# Shaping a nanobody interface on a DUF835 protein

The target was a DUF835 domain-containing protein from Asanoa.

Target sequence, possibly a single domain of the protein: MMSLLVHAYVRGPAGEMLFLDGPAGSDLAGPTTARTGIYGAPCVVALGARMLPMLATQDVYAETAAELDALDADCVLLLDNLGYVSASVGRDPDFLTQRLTNIADAINRARSAGGSVVIW

Starting nanobody, numbered sequentially along the chain: QVQLQESGGGLVQPGGSLRLSCAASGFTFSDYGMYWVRQAPEKGLEWVSTISGDGGSTYYKDSVKGRFTVSRDNAKNTLYLQMNSLKPEDAAQYYCAAFIEEDGPRRGYRGQGTQVTVSS

Computed backbone of the complex, before any changes:
Amino acid sequence: MMSLLVHAYVRGPAGEMLFLDGPAGSDLAGPTTARTGIYGAPCVVALGARMLPMLATQDVYAETAAELDALDADCVLLLDNLGYVSASVGRDPDFLTQRLTNIADAINRARSAGGSVVIW
Amino acid sequence: QVQLQESGGGLVQPGGSLRLSCAASGFTFSDYGMYWVRQAPEKGLEWVSTISGDGGSTYYKDSVKGRFTVSRDNAKNTLYLQMNSLKPEDAAQYYCAAFIEEDGPRRGYRGQGTQVTVSS
Repeated sequence: MMSLLVHAYVRGPAGEMLFLDGPAGSDLAGPTTARTGIYGAPCVVALGARMLPMLATQDVYAETAAELDALDADCVLLLDNLGYVSASVGRDPDFLTQRLTNIADAINRARSAGGSVVIW
Repeated sequence: QVQLQESGGGLVQPGGSLRLSCAASGFTFSDYGMYWVRQAPEKGLEWVSTISGDGGSTYYKDSVKGRFTVSRDNAKNTLYLQMNSLKPEDAAQYYCAAFIEEDGPRRGYRGQGTQVTVSS
């Protein structure tokens, strides 16, 4: 059973992604169907999210400070509109909060380490 | 098409050993670092080990250092994980993964997984 995952990472000497540790369950970003059913849903696009909707067709990498900021802004946007998003995609607001918080927390871990985030 | 297929899982007693394999096809194997990740029930997907494309650099989660050894055979397009001194907390579905960028945006791939069960 495949899940959509979020990881913070730094690069090793040979360019490998070295994933940073987080709390248990902190890498969960939703089921694979969340790519189109949540993050790429029309309501999320209509709100003006920029990076999260890209998950509908590809993985998302935030490898620059500007990209981390843009991804973080998407998380804030959805959390600020949680009731609307929850009703529109048919998902429990606590579920959405947990998954969006996981993404935001990964961004914070990446910033602290001078690293990046992947959602895959 | 990219394919990753894990094998070698099974039931083992604490202190026992297993060797996992991951057969890779559909990409230039030696160009990419490879990853072992694992998932236990109700937990997120935990990074275990990373190996560089040429096999020259290896990295491990602290809790498995000294017990697990990652290796690869680029002539056989195969990734390995030798697991020694297995503990109950090592029980999980183990996946190999790669992040590949040959014909489009970089995308993460995981195999179907192989189950490791450690019983007391």

All structures and outcomes here are computed predictions, not laboratory measurements.

## Step 1: S57H and R106Q

With S57H in CDR2 and R106Q in CDR3, the nanobody ranked far worse than the starting design and could not be placed reliably. Its Ser57 had only grazed target Glu16, whereas Arg106 had formed a salt bridge with target Glu63, hydrogen-bonded to Tyr9 and rested against Tyr61. Losing the arginine's charge was a likely cause, although the changes were not separated.

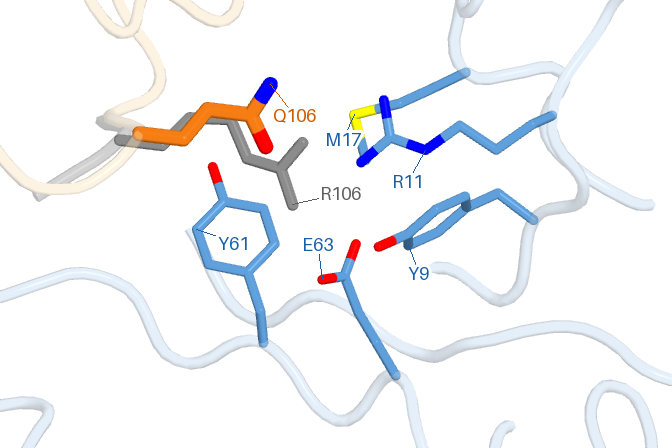
R106Q near target Tyr9, Tyr61 and Glu63, with the old side chain gray, the new one orange and target residues blue. Each close-up shows one of several predicted models, with close polar atoms joined by dashes; the text counts only contacts that most of the models share.

## Step 2: T50H

T50H, in CDR2, left predicted affinity essentially unchanged. Histidine lay against target Glu16 as threonine had, and binder Arg106 gained a hydrogen bond to target Tyr61 without evident benefit. The starting design was retained.

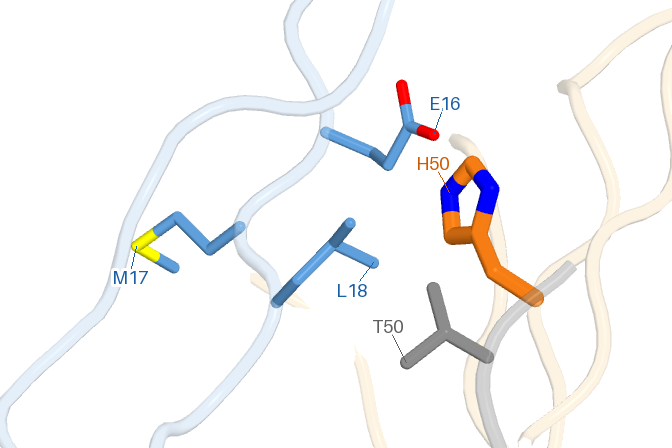
T50H beside target Glu16, Met17 and Leu18.

## Step 3: S52A and F99P

S52A in CDR2 was paired with F99P in CDR3, and the modelled interface deteriorated sharply, leaving the binding mode uncertain. Binder Ser52 had merely brushed target Ala14 and Glu16, but Phe99 had nestled against target Met17, Phe19 and Trp120. Proline probably could not cover that hydrophobic patch and may also have distorted the loop.

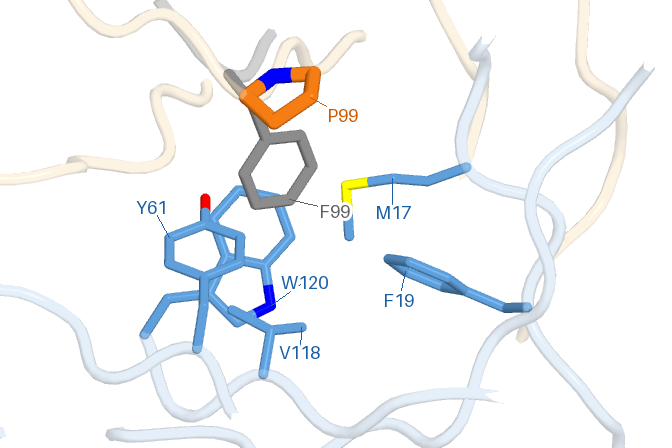
F99P among target Met17, Phe19 and Trp120.

## Step 4: E101L

Predicted affinity decreased with the CDR3 change E101L. Neither glutamate nor leucine touched the target consistently, so the contacts did not explain the result.

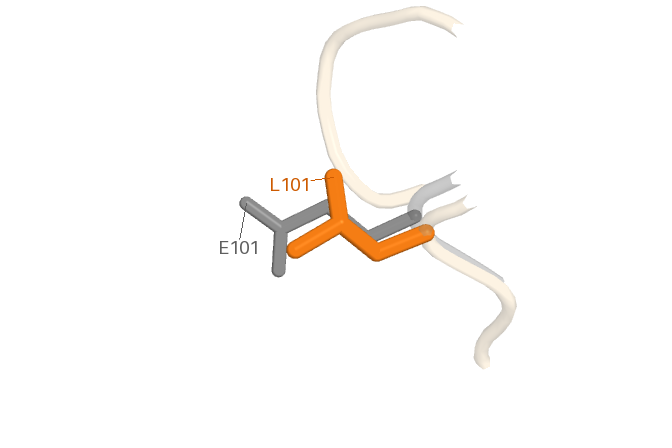
E101L, with no target residue near enough to draw.

## Step 5: T50K and R107G

The variant carrying T50K in CDR2 and R107G in CDR3 ranked far worse and had no dependable placement. Binder Thr50 had touched target Glu16, while Arg107 had sat near the like charge of target Arg35. Any relief of that repulsion was perhaps outweighed by a poorly accommodated lysine or a more flexible loop.

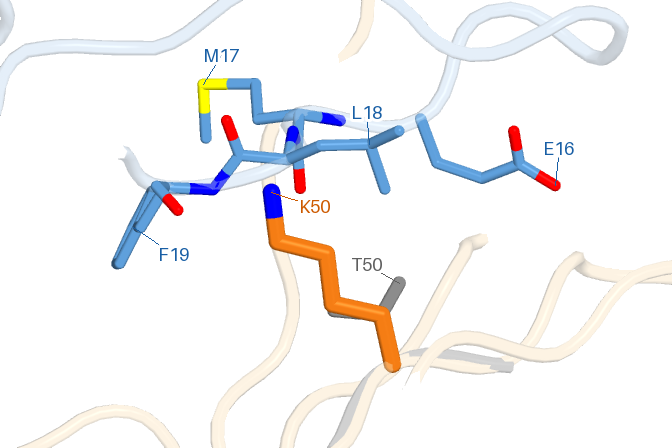
T50K laid onto the earlier pose, near target Glu16, Met17 and Leu18.

## Step 6: G108I

G108I, in CDR3, brought a large decrease in predicted affinity. The glycine's backbone had hydrogen-bonded to target Asp59, and with isoleucine no well-defined complex emerged. A bulky, branched side chain may have crowded the site or disfavored the backbone shape behind that bond.

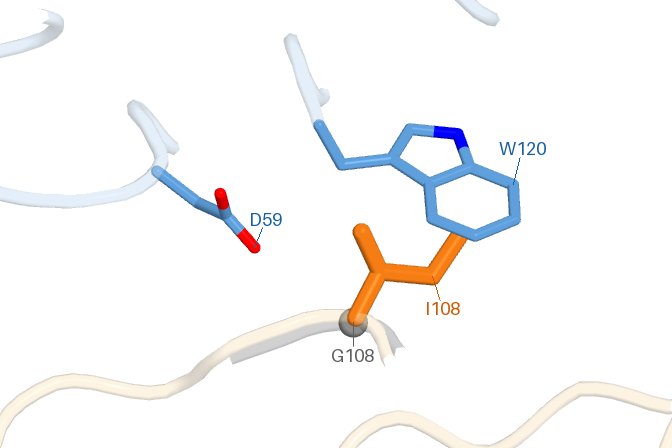
G108I laid onto the earlier pose, beside target Asp59 and Trp120.

## Step 7: T50I and S52G

When T50I and S52G were made together in CDR2, the modelled interface improved. Binder Thr50 had leaned on target Glu16, but Ile50 met target Leu18, a natural partner for an aliphatic side chain. Gly52 gave up serine's faint contacts with target Ala14 and Glu16. Hydrophobic pairing was a plausible source of the gain, though this step alone could not assign credit. Both changes were carried forward.

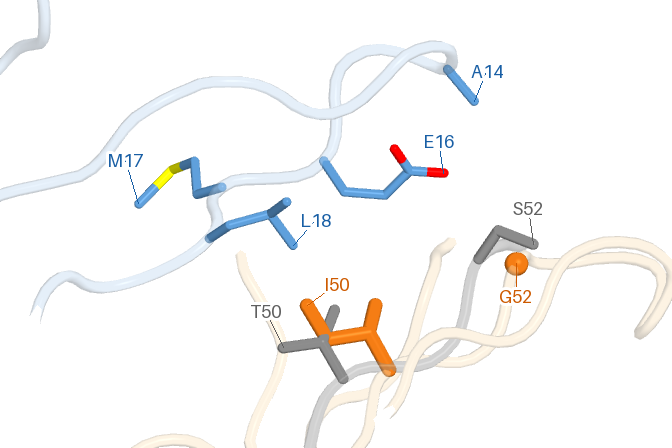
T50I and S52G with target Ala14, Glu16 and Leu18.

## Step 8: R106S and G108R

The CDR3 pair R106S and G108R ranked far worse than the best design so far, with no trustworthy position on the target. Serine lacked the charge and reach with which binder Arg106 had engaged target Glu63 and Tyr61. An arginine in place of Gly108 did not compensate, and may have disturbed the backbone bond to target Asp59.

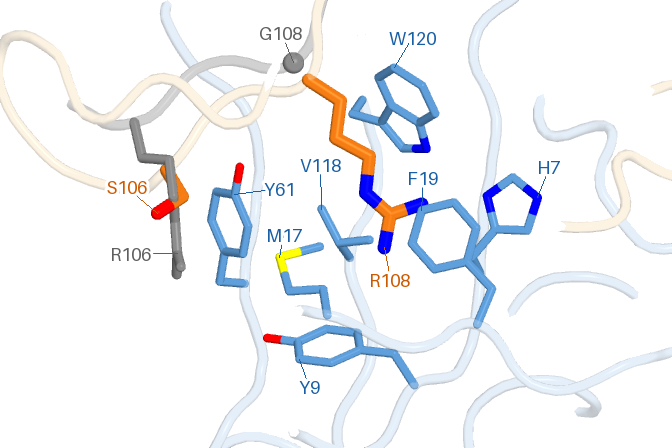
R106S and G108R laid onto the earlier pose, near target Tyr9, Tyr61 and Trp120.

## Step 9: Y35D and G108R

Combining Y35D in CDR1 with G108R in CDR3 decreased predicted affinity greatly and left the complex unresolved. Binder Tyr35 had lain against target Met17 and hydrogen-bonded to its backbone, a role poorly suited to a short, charged aspartate. The glycine facing target Asp59 was also replaced, so either change could have been responsible.

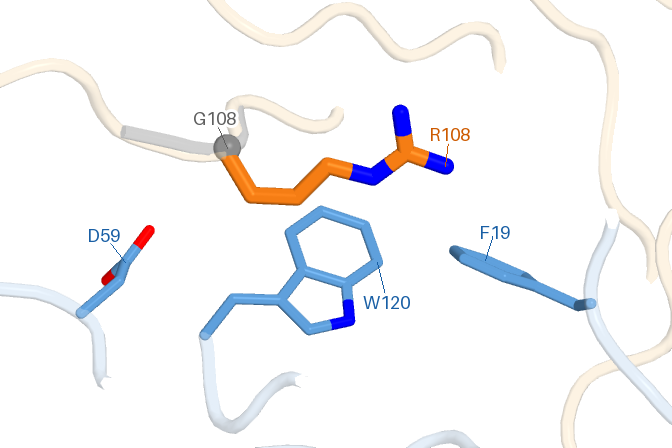
G108R laid onto the earlier pose, with target Phe19, Asp59 and Trp120.

## Step 10: I50T

After the CDR2 reversion I50T, the modelled interface deteriorated severely. Binder Ile50 had rested on target Leu18, and the threonine variant had no convincing placement. Because Gly52 remained, this comparison isolated the isoleucine as important in that background, presumably through its nonpolar contact.

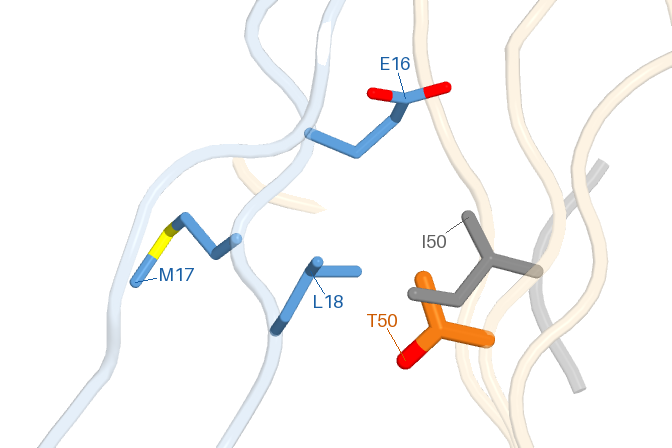
I50T beside target Glu16, Met17 and Leu18.

## Step 11: G33A

G33A, in CDR1, increased predicted affinity. Glycine had made no persistent contact, whereas alanine reached target Glu16. Its methyl group probably filled a small gap and may also have steadied the loop. Ala33 joined Ile50 and Gly52 in the best design so far.

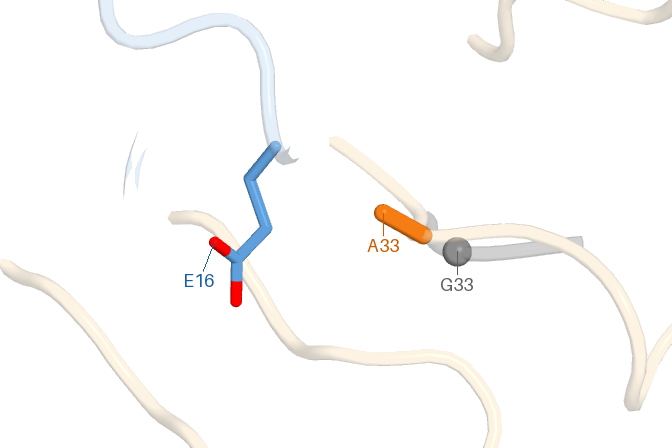
G33A next to target Glu16.

## Step 12: Y35V and R106N

With Y35V in CDR1 and R106N in CDR3, the design ranked far worse and its orientation became uncertain. Valine lacked the hydroxyl suited to binder Tyr35's bond with the target Met17 backbone, and asparagine could not reproduce Arg106's salt bridge with target Glu63. Both losses may have contributed.

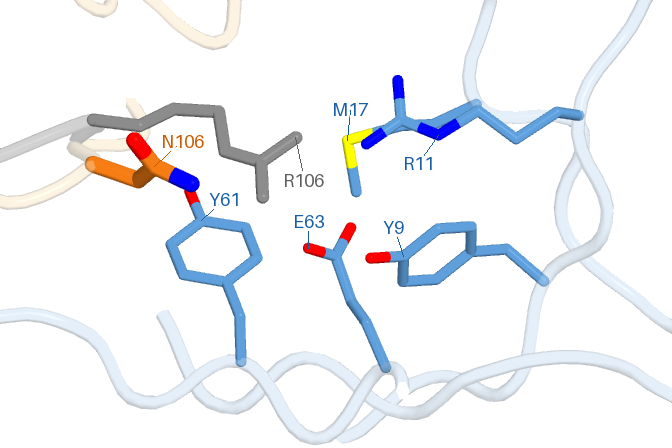
R106N laid onto the earlier pose, near target Arg11, Tyr61 and Glu63.

## Step 13: I50T

I50T, now made with Ala33 present, decreased predicted affinity. Binder Thr50 still touched target Leu18, added contact with Glu16 and hydrogen-bonded to the Met17 backbone. Elsewhere, binder Phe99 reached target Tyr61, while binder Trp47 lost its hydrogen bond to target Asp21. The added contacts apparently did not make up for that loss and a less hydrophobic partner for Leu18. The penalty was milder than in step 10, suggesting that Ala33 helped hold the arrangement together.

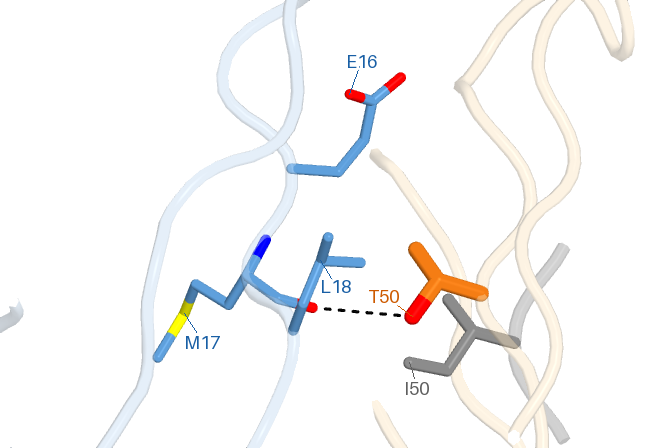
I50T with target Glu16, Met17 and Leu18.

## Step 14: F99M

The modelled interface deteriorated greatly with F99M in CDR3. Phenylalanine had fitted against target Met17, Phe19 and Trp120, but methionine supported no reliable binding mode. Hydrophobicity alone thus seemed insufficient, and the patch probably favored a flat, rigid aromatic ring.

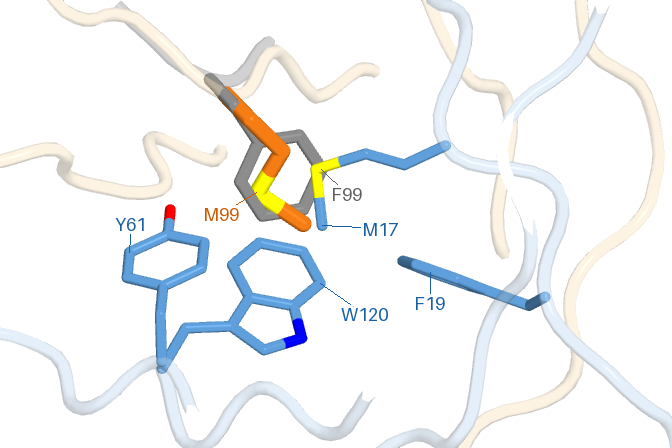
F99M among target Met17, Phe19, Tyr61 and Trp120.

## Step 15: R106F

R106F, alone in CDR3, ranked far worse. Phenylalanine preserved both the packing and the backbone hydrogen bond with target Tyr61, added contact with target Met17 and removed the like charge near target Arg11. It lost the salt bridge with target Glu63, however, which suggested that this charge pair was worth more than those gains.

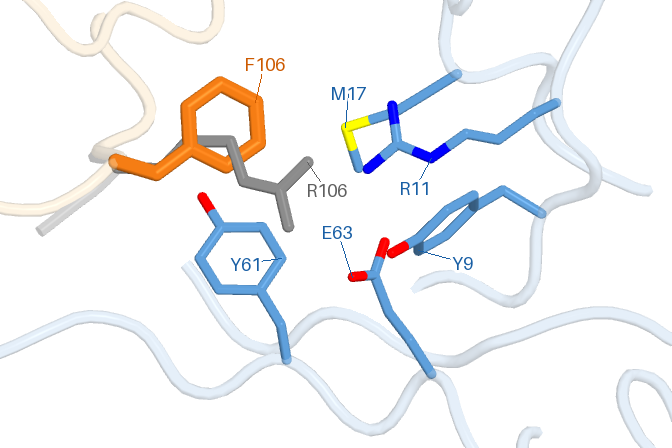
R106F near target Arg11, Met17, Tyr61 and Glu63.

## Step 16: G108A and Y109R

The adjacent CDR3 changes G108A and Y109R decreased predicted affinity. Binder Ala108 kept the backbone bond to target Asp59 and met target Trp120, while Arg109 lost tyrosine's light touch on that tryptophan. Binder Arg106 gained a backbone bond to Asp59, and binder Arg107 came against target Arg35. Bringing those like charges together may have been costly, but the contacts singled out neither change.

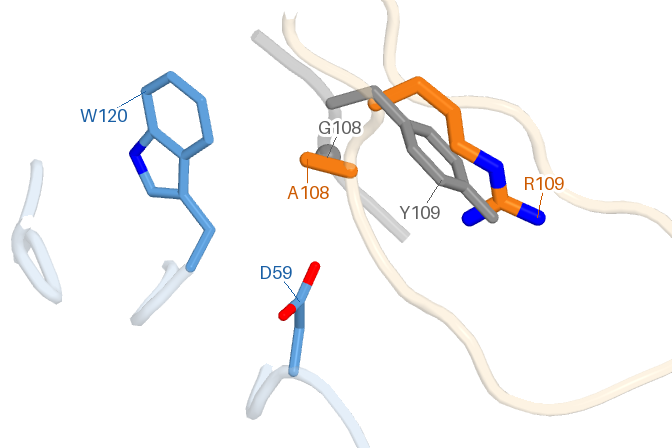
G108A and Y109R beside target Asp59 and Trp120.

## Step 17: G52S and Y59W

G52S and Y59W, both in CDR2, gave a design that ranked better. Binder Tyr59 had contacted target Glu16 and Leu18, with a hydrogen bond to the former. Trp59 gave up that bond but spanned target Pro13 as well, while the restored Ser52 only skimmed Glu16. The broader ring plausibly covered this surface better, although serine may have contributed. Both changes were kept.

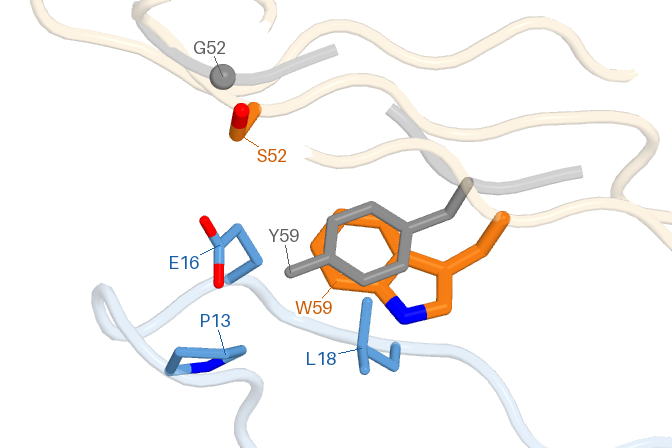
Y59W and G52S with target Pro13, Glu16 and Leu18.

## Step 18: A33G and G108D

A33G in CDR1 with G108D in CDR3 decreased predicted affinity steeply, and no clear placement remained. The first change removed the methyl group that had met target Glu16. The second put a carboxylate where the binder backbone had bonded to target Asp59, probably inviting repulsion.

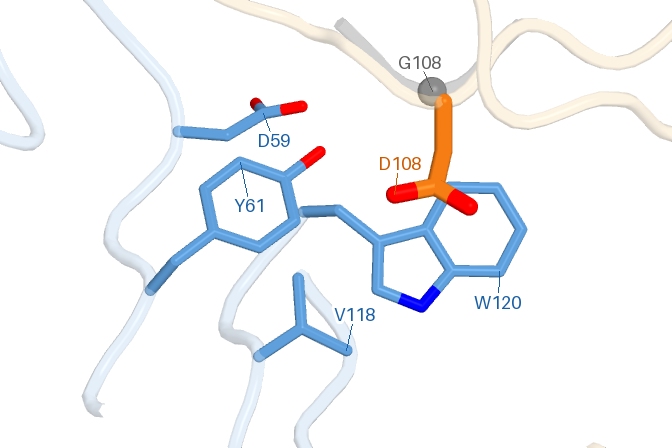
G108D laid onto the earlier pose, near target Asp59, Tyr61 and Trp120.

## Step 19: S52R and R106G

Under S52R in CDR2 and R106G in CDR3, the modelled interface deteriorated drastically and became ill-defined. Binder Ser52 had made only glancing contact with target Glu16, whereas glycine at 106 removed the side chain that had engaged target Tyr61 and Glu63. That loss was a likely cause, though crowding by Arg52 could not be excluded.

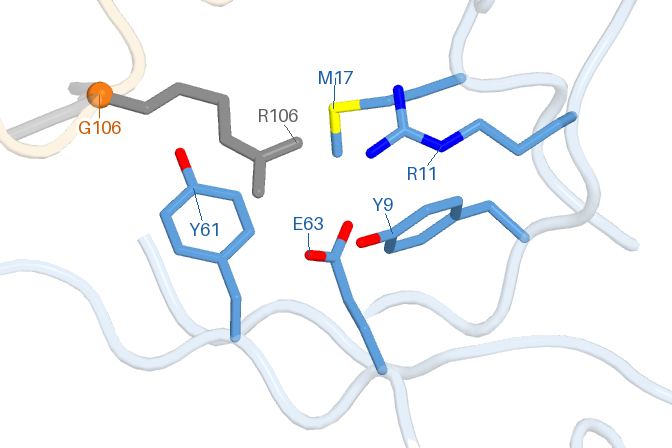
R106G laid onto the earlier pose, near target Arg11, Tyr61 and Glu63.

## What the predictions favored

The best design overall came from step 17. It carried G33A, T50I and Y59W, had a confidently predicted interface and ranked far better than the start.

Final sequence: QVQLQESGGGLVQPGGSLRLSCAASGFTFSDYAMYWVRQAPEKGLEWVSIISGDGGSTWYKDSVKGRFTVSRDNAKNTLYLQMNSLKPEDAAQYYCAAFIEEDGPRRGYRGQGTQVTVSS

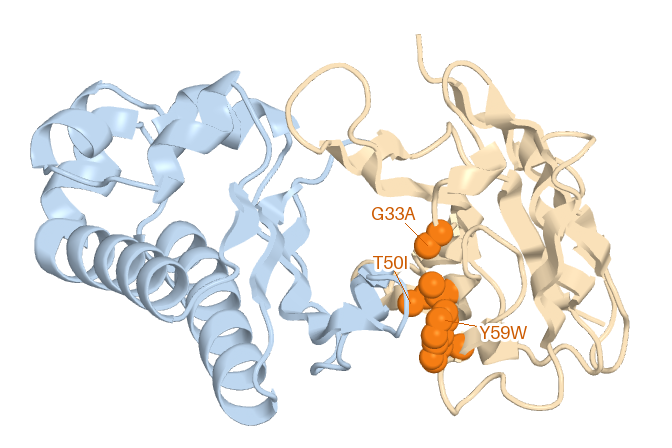
The final complex, with the target pale blue, the binder pale orange and side chains that differ from the start as orange spheres.

The predictions favored nonpolar coverage of the target stretch from Pro13 to Leu18: a small alanine at binder position 33, an aliphatic isoleucine at 50 and a broad tryptophan at 59, the last tested only alongside Ser52. In CDR3 they favored aromatic Phe99 against target Met17, Phe19, Tyr61 and Trp120, long, positive Arg106 opposite target Glu63, and Gly108 with its backbone bonded to target Asp59. Binder Tyr35, against target Met17 and Phe19, also seemed worth keeping, though it was never changed alone.

The binder framework supplied further contacts that went untested. Leu45 met target Leu5 and Asp27, Trp47 met target Phe19 and Asp21, Lys61 paired with that same aspartate, and Arg110 engaged target Ser3, Leu5 and Trp120. Ala97 in CDR3, also against Trp120, was likewise never varied.

The predictions argued against exchanging the binder's ring at 99 for a flexible chain, trading the charge at 106 for extra packing, adding bulk at 108 or returning position 50 to threonine. Leucine at 101 was also disfavored, for no visible reason. Additional contacts did not by themselves raise predicted affinity; the gains came with better nonpolar coverage while the CDR3 side chains stayed in place.